Designing a minibinder against a DUF2147 domain-containing protein

An isoleucine on a β-strand marks the site on our target, a DUF2147 domain-containing protein. Other nonpolar residues accompany it, along with the long, positively charged side chains of lysine and arginine. The binder is a 65-residue miniprotein that meets this surface with two helices. However plausible they seem, all the structures and binding effects here are computed, not measured.

The target sequence is: MKISRLAIVSALLPTLAGLSAAAGEIDGNWARGDGKAKVVIAPCGEKICATNTWIKPGTPKEKTGDRLIMDIKQSEAGSYSGTAFDPQRDKSYKITVTVAGNNMTTKGCIVAGLLCKGISWTRID

The starting binder sequence is: PVSEEEVEELQEEVDFIAEFSDVDIELYLEDDIYYVFLNGKYVFSEKASDTEEVIKKVVEKIKAQ

Here is the predicted structure of the unmutated complex.
């Protein structure tokens, strides 16, 4: 025999004015500044994944569904750093992500940090 | 002489650098020397046994573009 009971003790909660969640400022949909890619950024386990949602037709070596897996931590307000893994190429590299409102810059570095490239993104939606 | 596997490994690394940097990199191996071209232009030669130095010089030449 299974019996379920509910405790009725209620505390009055103050009304929460529409507080924005502070987590996940890099989450969401982003358009790459070259006009050739859109991605969705969201948590994937304890990491953060960027998944291609659209790739301009005729763009070589990129397709919808490709993922970048980022193991990053916030280093200061709006800045995140760590490692990115590209499973399509089986390559890892250092990455820095800087977010300011609807603008994001991602900087990837290879060859022990000797060769770096910055990419600009604009939030969509 | 360098092995086929070593040649393939260097080629894969250089191809990744080329894609990352949006440049064309050509490696020609003759008599255990790599002759390296960036965007069709000769930039340096290096002993094939010194793979790390080849990669270092490729990066240096890309940054000098």
């Amino acid at each position: 025999m299974k019996i379920s009971r509910l405790a009725i003790v209620s505390a009055l909660l103050p009304t929460l004015a529409g507080l924005s969640a502070a987590a996940g400022e890099i989450d969401g949909n982003w358009a790459r500044g070259d006009g050739k890619a859109k991605v969705v950024i969201a948590p994937c386990g304890e990491k953060i994944c960027a998944t291609n949602t659209w790739i301009k037709p005729g763009t070589p070596k990129e397709k919808t569904g490709d993922r970048l897996i980022m193991d990053i931590k916030q280093s200061e307000a709006g800045s995140y750093s760590g490692t990115a893994f590209d499973p399509q190429r089986d390559k890892s590299y250092k990455i820095t992500v800087t977010v300011a409102g609807n603008n994001m810059t991602t900087k990837g570095c290879i060859v022990a940090g000797l060769l770096c490239k910055g990419i600009s993104w604009t939030r969509i939606d | 002489p360098v092995s086929e596997e070593e040649v393939e490994e260097l080629q894969e690394e250089v191809d990744f650098i080329a894609e990352f940097s949006d440049v064309d990199i050509e490696l020609y191996l003759e008599d255990d020397i790599y002759y390296v071209f960036l965007n069709g232009k000769y930039v340096f030669s290096e002993k094939a046994s010194d793979t790390e130095e080849v990669i270092k010089k490729v990066v240096e030449k890309i940054k000098a573009q």

On the binder's first helix, Phe16 and Phe20 both lie against that isoleucine, Ile110, while Ile17 meets target Val111. Binder Glu13 and Glu19 form salt bridges with target Lys91 and Arg89, respectively. From the second helix, Val59, Ile62 and Lys63 together reach target Val111, Leu114 and Leu115. Each mutant is compared with its parent, the best design so far.

What does Phe20→Val do on the binder's first helix? It is predicted to diminish binding greatly. Phe20 rests against target Gly108, Ile110, Leu115, Cys116 and Lys117, with a backbone hydrogen bond to Lys117. With valine, the binder has no reliable placement, perhaps because so short a side chain cannot span that surface.

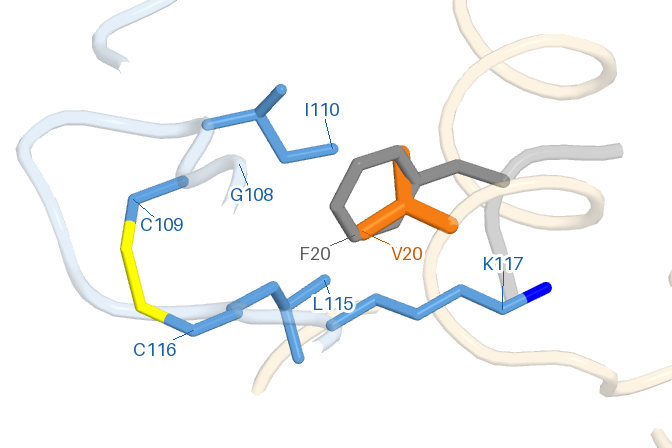
Phe20→Val, with the old side chain in gray, the new one in orange and target residues, including Gly108, Ile110 and Leu115, in blue. Dashes in these pictures mark polar contacts in a single prediction; the text counts only contacts that most of the models share.

How does Lys56→Leu fare on the second helix? This mutant is predicted to bind better, and it becomes the parent. The lysine has no lasting contact with the target, whereas the leucine grazes target Leu114. A nonpolar neighbor may suit Leu114, though so light a touch is only a partial explanation.

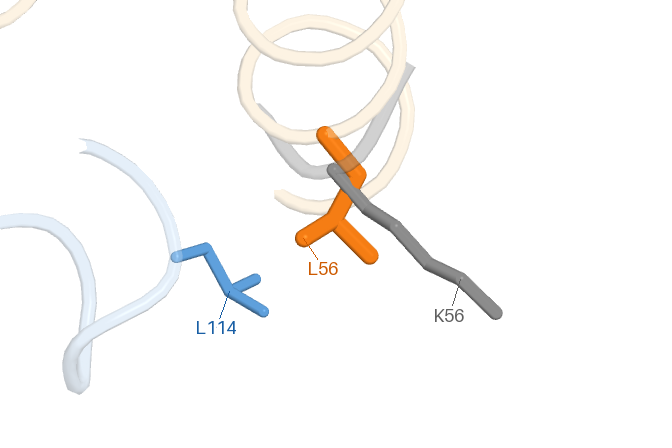
Lys56→Leu beside target Leu114.

What about Phe20→Ile? The binder is predicted to bind far worse. No convincing arrangement of the complex replaces the ring's contacts around target Ile110 and Leu115. Isoleucine is larger than valine and strongly hydrophobic, so nonpolar character alone seems insufficient.

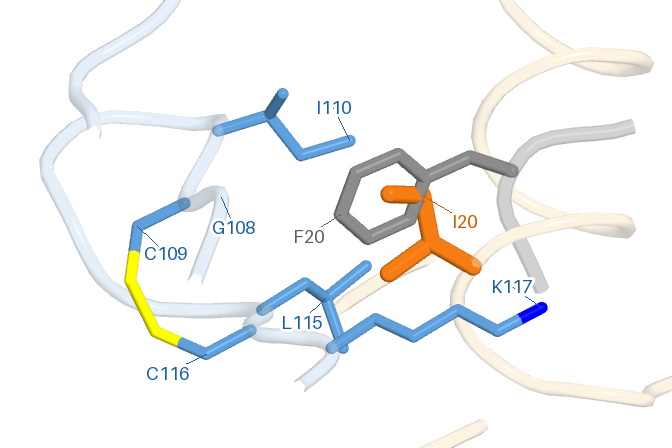
Phe20→Ile with target Gly108, Ile110 and Leu115.

And if the ring acquires a hydroxyl, as in Phe20→Tyr? The substitution is predicted to be deleterious. Tyrosine keeps the packing against target Ile110, Leu115 and Lys117 and the backbone bond to Lys117. It adds a hydrogen bond to the backbone of Gly108, but the packing against Gly108 and Cys116 goes. The new bond may not repay the cost of taking a hydroxyl out of water.

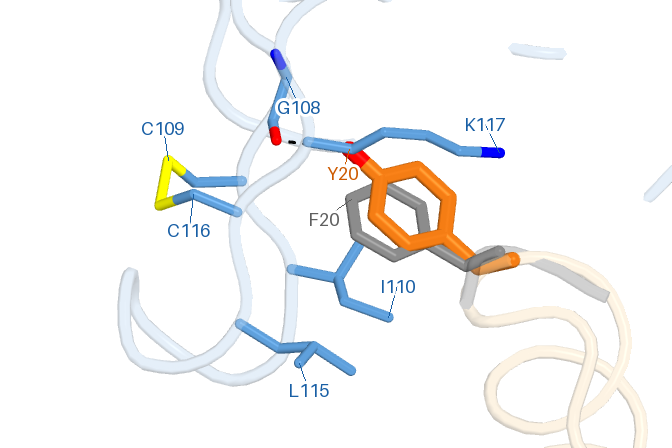
Phe20→Tyr near target Gly108, Cys116 and Lys117.

What follows from Phe16→Gly, one turn earlier on that helix? The mutant is predicted to bind worse. Phenylalanine sits against target Lys91 and Ile110, which glycine only brushes, and binder Glu13 loses its salt bridge to Lys91. Lost packing is a likely cause, and glycine's tendency to loosen helices may contribute.

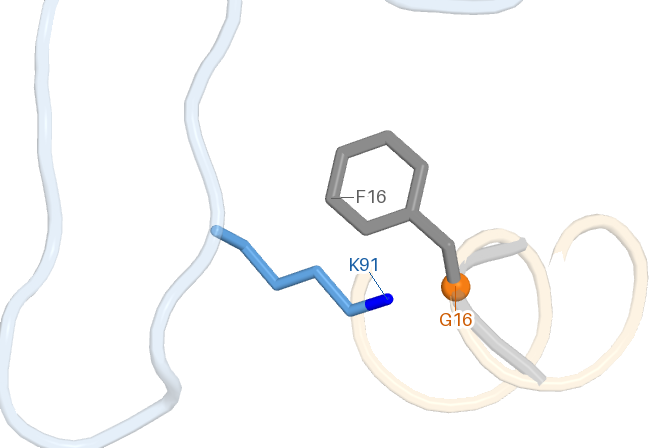
Phe16→Gly beside target Lys91, with the old binder superimposed on the new pose.

Does Val58→Ile, on the second helix, make a difference? It is predicted to be neutral, so the parent stays. Neither side chain keeps in contact with the target, and the extra carbon appears to add nothing to the interface.

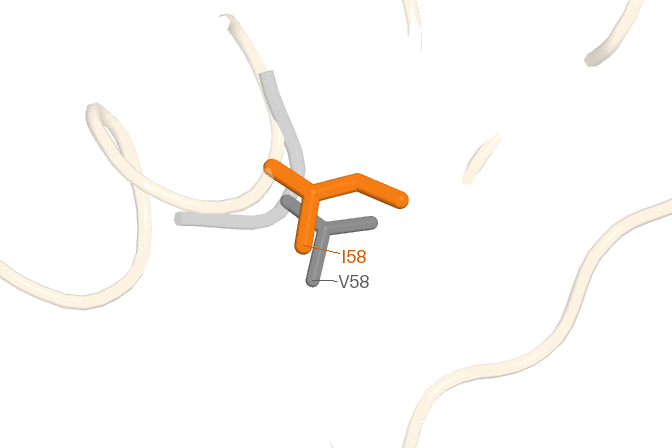
Val58→Ile, with no target residue near enough to be drawn.

Where does Phe20→Leu leave us? It is predicted to diminish binding sharply. Where phenylalanine covers target Gly108, Ile110 and their neighbors, the leucine mutant cannot be positioned with confidence. Leucine suits helices better than β-branched valine and isoleucine do, so their shared problem is probably the missing ring.

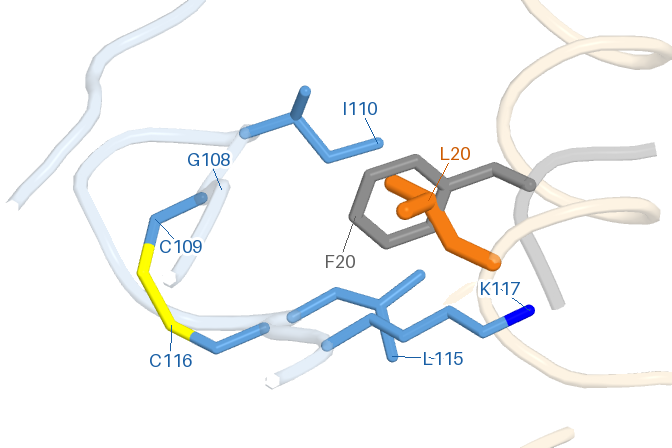
Phe20→Leu with target Gly108, Ile110 and Cys116.

What would you expect of Ile55→Phe on the second helix? This mutant is predicted to bind worse. Isoleucine only skims target Val111, and phenylalanine presses against it. Meanwhile, binder Ile17 leaves Val111 for target Ile110 and Leu115, and binder Lys63 gains packing against target Leu114. The ring may crowd Ile17 out of place, a reminder that added contacts need not mean a better fit.

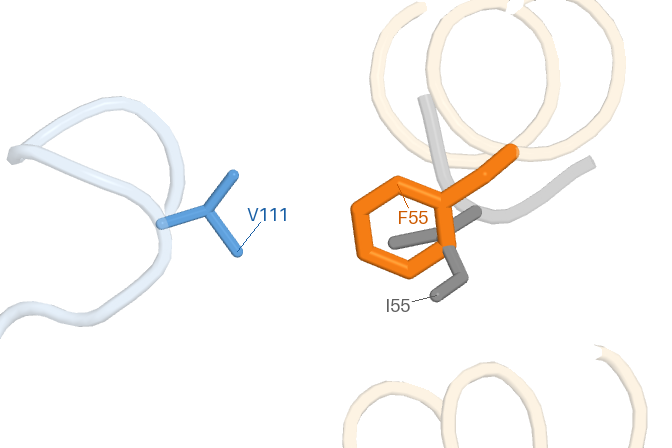
Ile55→Phe next to target Val111.

What happens when Glu13→Ala removes a charge from the first helix? The change is predicted to be deleterious. Glutamate pairs with target Lys91, while alanine makes no persistent contact. In this parent, the attraction between opposite charges appears to be useful.

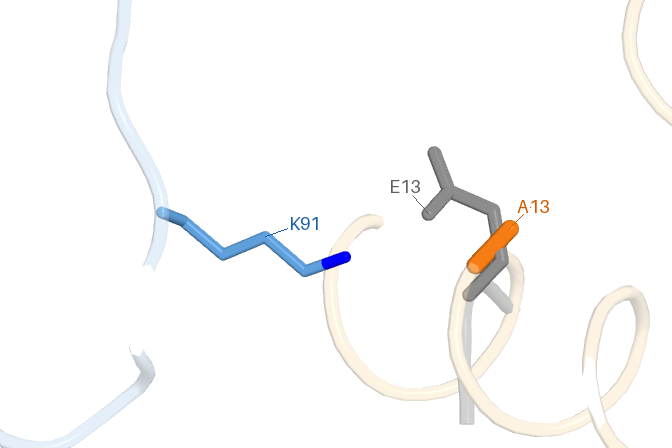
Glu13→Ala and target Lys91.

How does the binder respond to Ile17→Thr, a turn further along? It is predicted to bind far worse. Isoleucine nestles against target Val111, but with threonine no dependable bound structure emerges. Both residues are β-branched, which points to threonine's smaller size or its polar hydroxyl as the difficulty on this nonpolar patch.

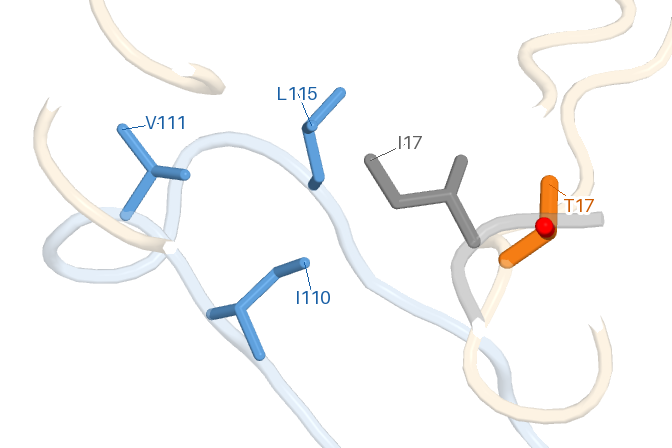
Ile17→Thr among target Ile110, Val111 and Leu115.

What comes of Phe20→Arg? It is predicted to be strongly deleterious. The parent's ring lies along target Ile110 and Lys117, whereas the mutant's position on the target is uncertain. Arginine is long but flexible and lacks that ring, and its positive charge may also be unwelcome near Lys117.

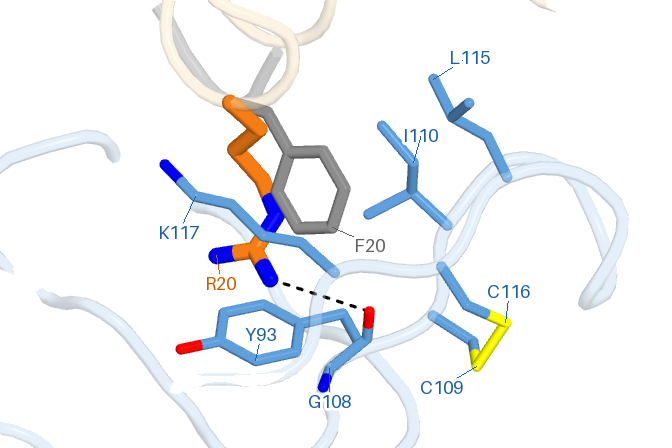
Phe20→Arg with target Tyr93, Ile110 and Lys117.

What is the effect of Phe16→Trp on the first helix? It is predicted to boost binding, and it joins Leu56 in the new parent. Tryptophan meets the same target residues as phenylalanine, Lys91 and Ile110, while the salt bridge from binder Glu13 to Lys91 disappears. The contacts alone do not explain the gain, although the broader indole ring may cover those partners more fully.

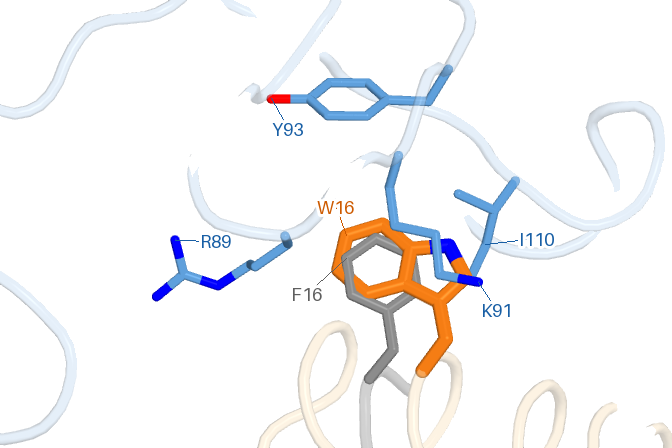
Phe16→Trp amid target Arg89, Lys91, Tyr93 and Ile110.

How does Phe20→Asn do in this parent? The mutant is predicted to bind much worse. Phenylalanine still spans the target surface around Gly108, Ile110 and Leu115, and asparagine yields no trustworthy model of the complex. A small polar amide is presumably a poor substitute for a broad aromatic face.

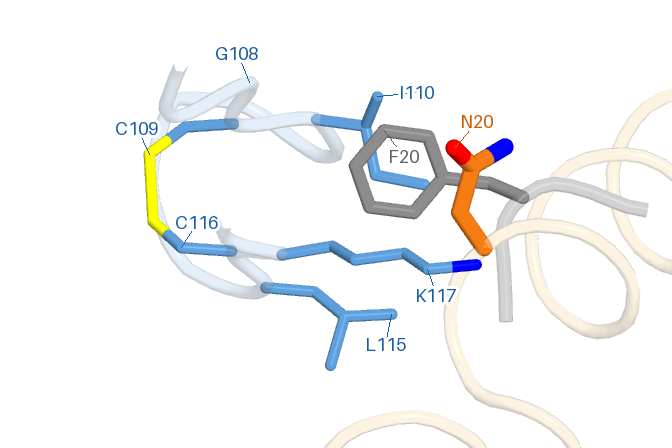
Phe20→Asn near target Gly108, Ile110 and Leu115.

And next door, what does Ser21→Met bring? It is predicted to be beneficial and is carried forward. Serine scarcely reaches target Leu115, while methionine settles against both Leu115 and Cys116. Binder Phe20 gives up those two residues and its backbone bond to Lys117, gaining target Tyr93, and binder Ile17 picks up target Ile110. The flexible, nonpolar methionine seems to take over part of the ring's territory, spreading the helix's contacts across the site.

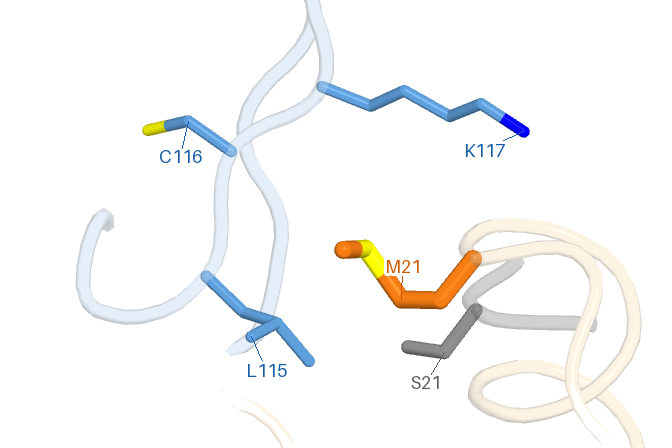
Ser21→Met beside target Leu115, Cys116 and Lys117.

What should we expect from Trp16→Leu? It is predicted to diminish binding greatly, so tryptophan stays. In this parent, Trp16 lies against target Arg89, Lys91, Tyr93 and Ile110, and leucine retains only Lys91. Binder Met21 also loses target Cys116, although binder Ile17 gains target Leu115. Together with the glycine and phenylalanine results, this suggests that position 16 benefits from a large, flat side chain.

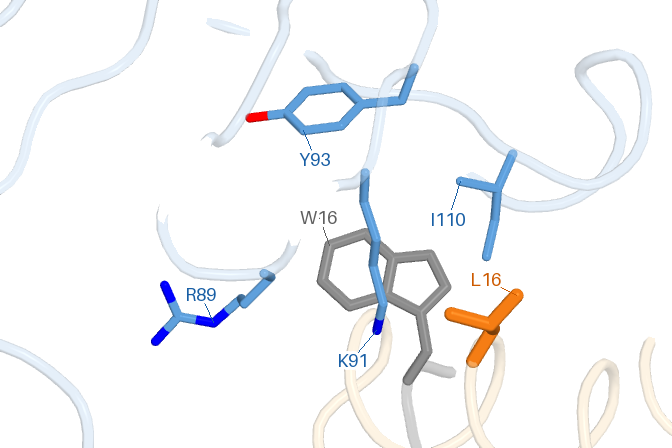
Trp16→Leu with target Arg89, Lys91, Tyr93 and Ile110.

Does shortening an acid on the first helix, with Glu19→Asp, matter? The mutant is predicted to bind about as well as the parent, which is retained. Both acids lie against target Arg89 and form a salt bridge with it, so either length appears to serve.

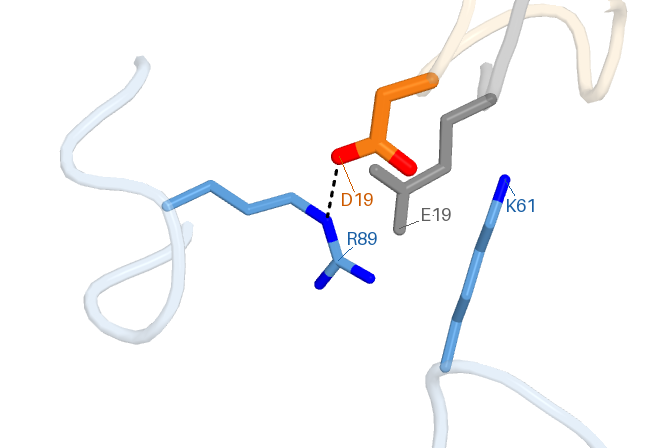
Glu19→Asp near target Lys61 and Arg89.

The best design overall carries Phe16→Trp + Ser21→Met + Lys56→Leu. It is predicted to bind far better than the starting binder, and its interface is modelled with confidence.

Its sequence is: PVSEEEVEELQEEVDWIAEFMDVDIELYLEDDIYYVFLNGKYVFSEKASDTEEVILKVVEKIKAQ

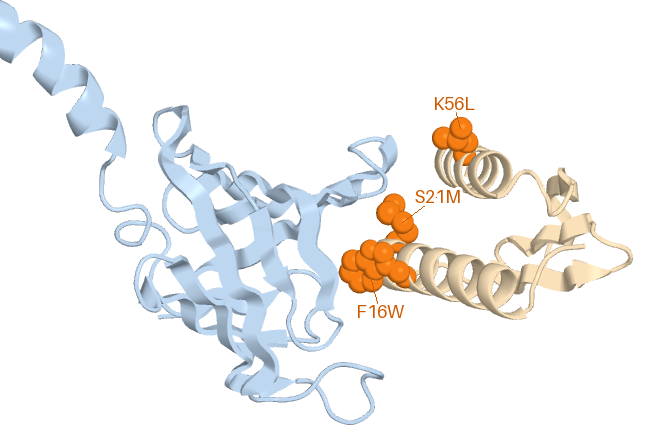
The whole final complex, with the target in pale blue, the binder in pale orange and the side chains of Phe16→Trp + Ser21→Met + Lys56→Leu as orange spheres.

So what does this target want from a binder? The predictions favor a first helix that presents two aromatic rings to target Ile110: Trp16, which also covers Arg89, Lys91 and Tyr93, and Phe20, which also covers Tyr93 and Gly108. Beside these they favor nonpolar side chains, with Ile17 against target Ile110 and Val111, and Met21 against target Leu115 and Cys116. Either acid at position 19 can pair with target Arg89. Glu13 is preferred to alanine where it pairs with target Lys91, though the final design lacks that bridge.

On the second helix, the predictions favor leucine over lysine at position 56. Binder Val59, Ile62 and Lys63 gather around target Leu115, with Val59 also meeting Val111 and Lys63 hydrogen-bonding to the backbone of Leu114, but no mutant tests these positions. The predictions argue against phenylalanine at position 55, a small or aliphatic residue at 16 and threonine at 17. Most consistently, they argue against replacing Phe20, where even tyrosine falls short and every nonaromatic residue tried is predicted to bind far worse.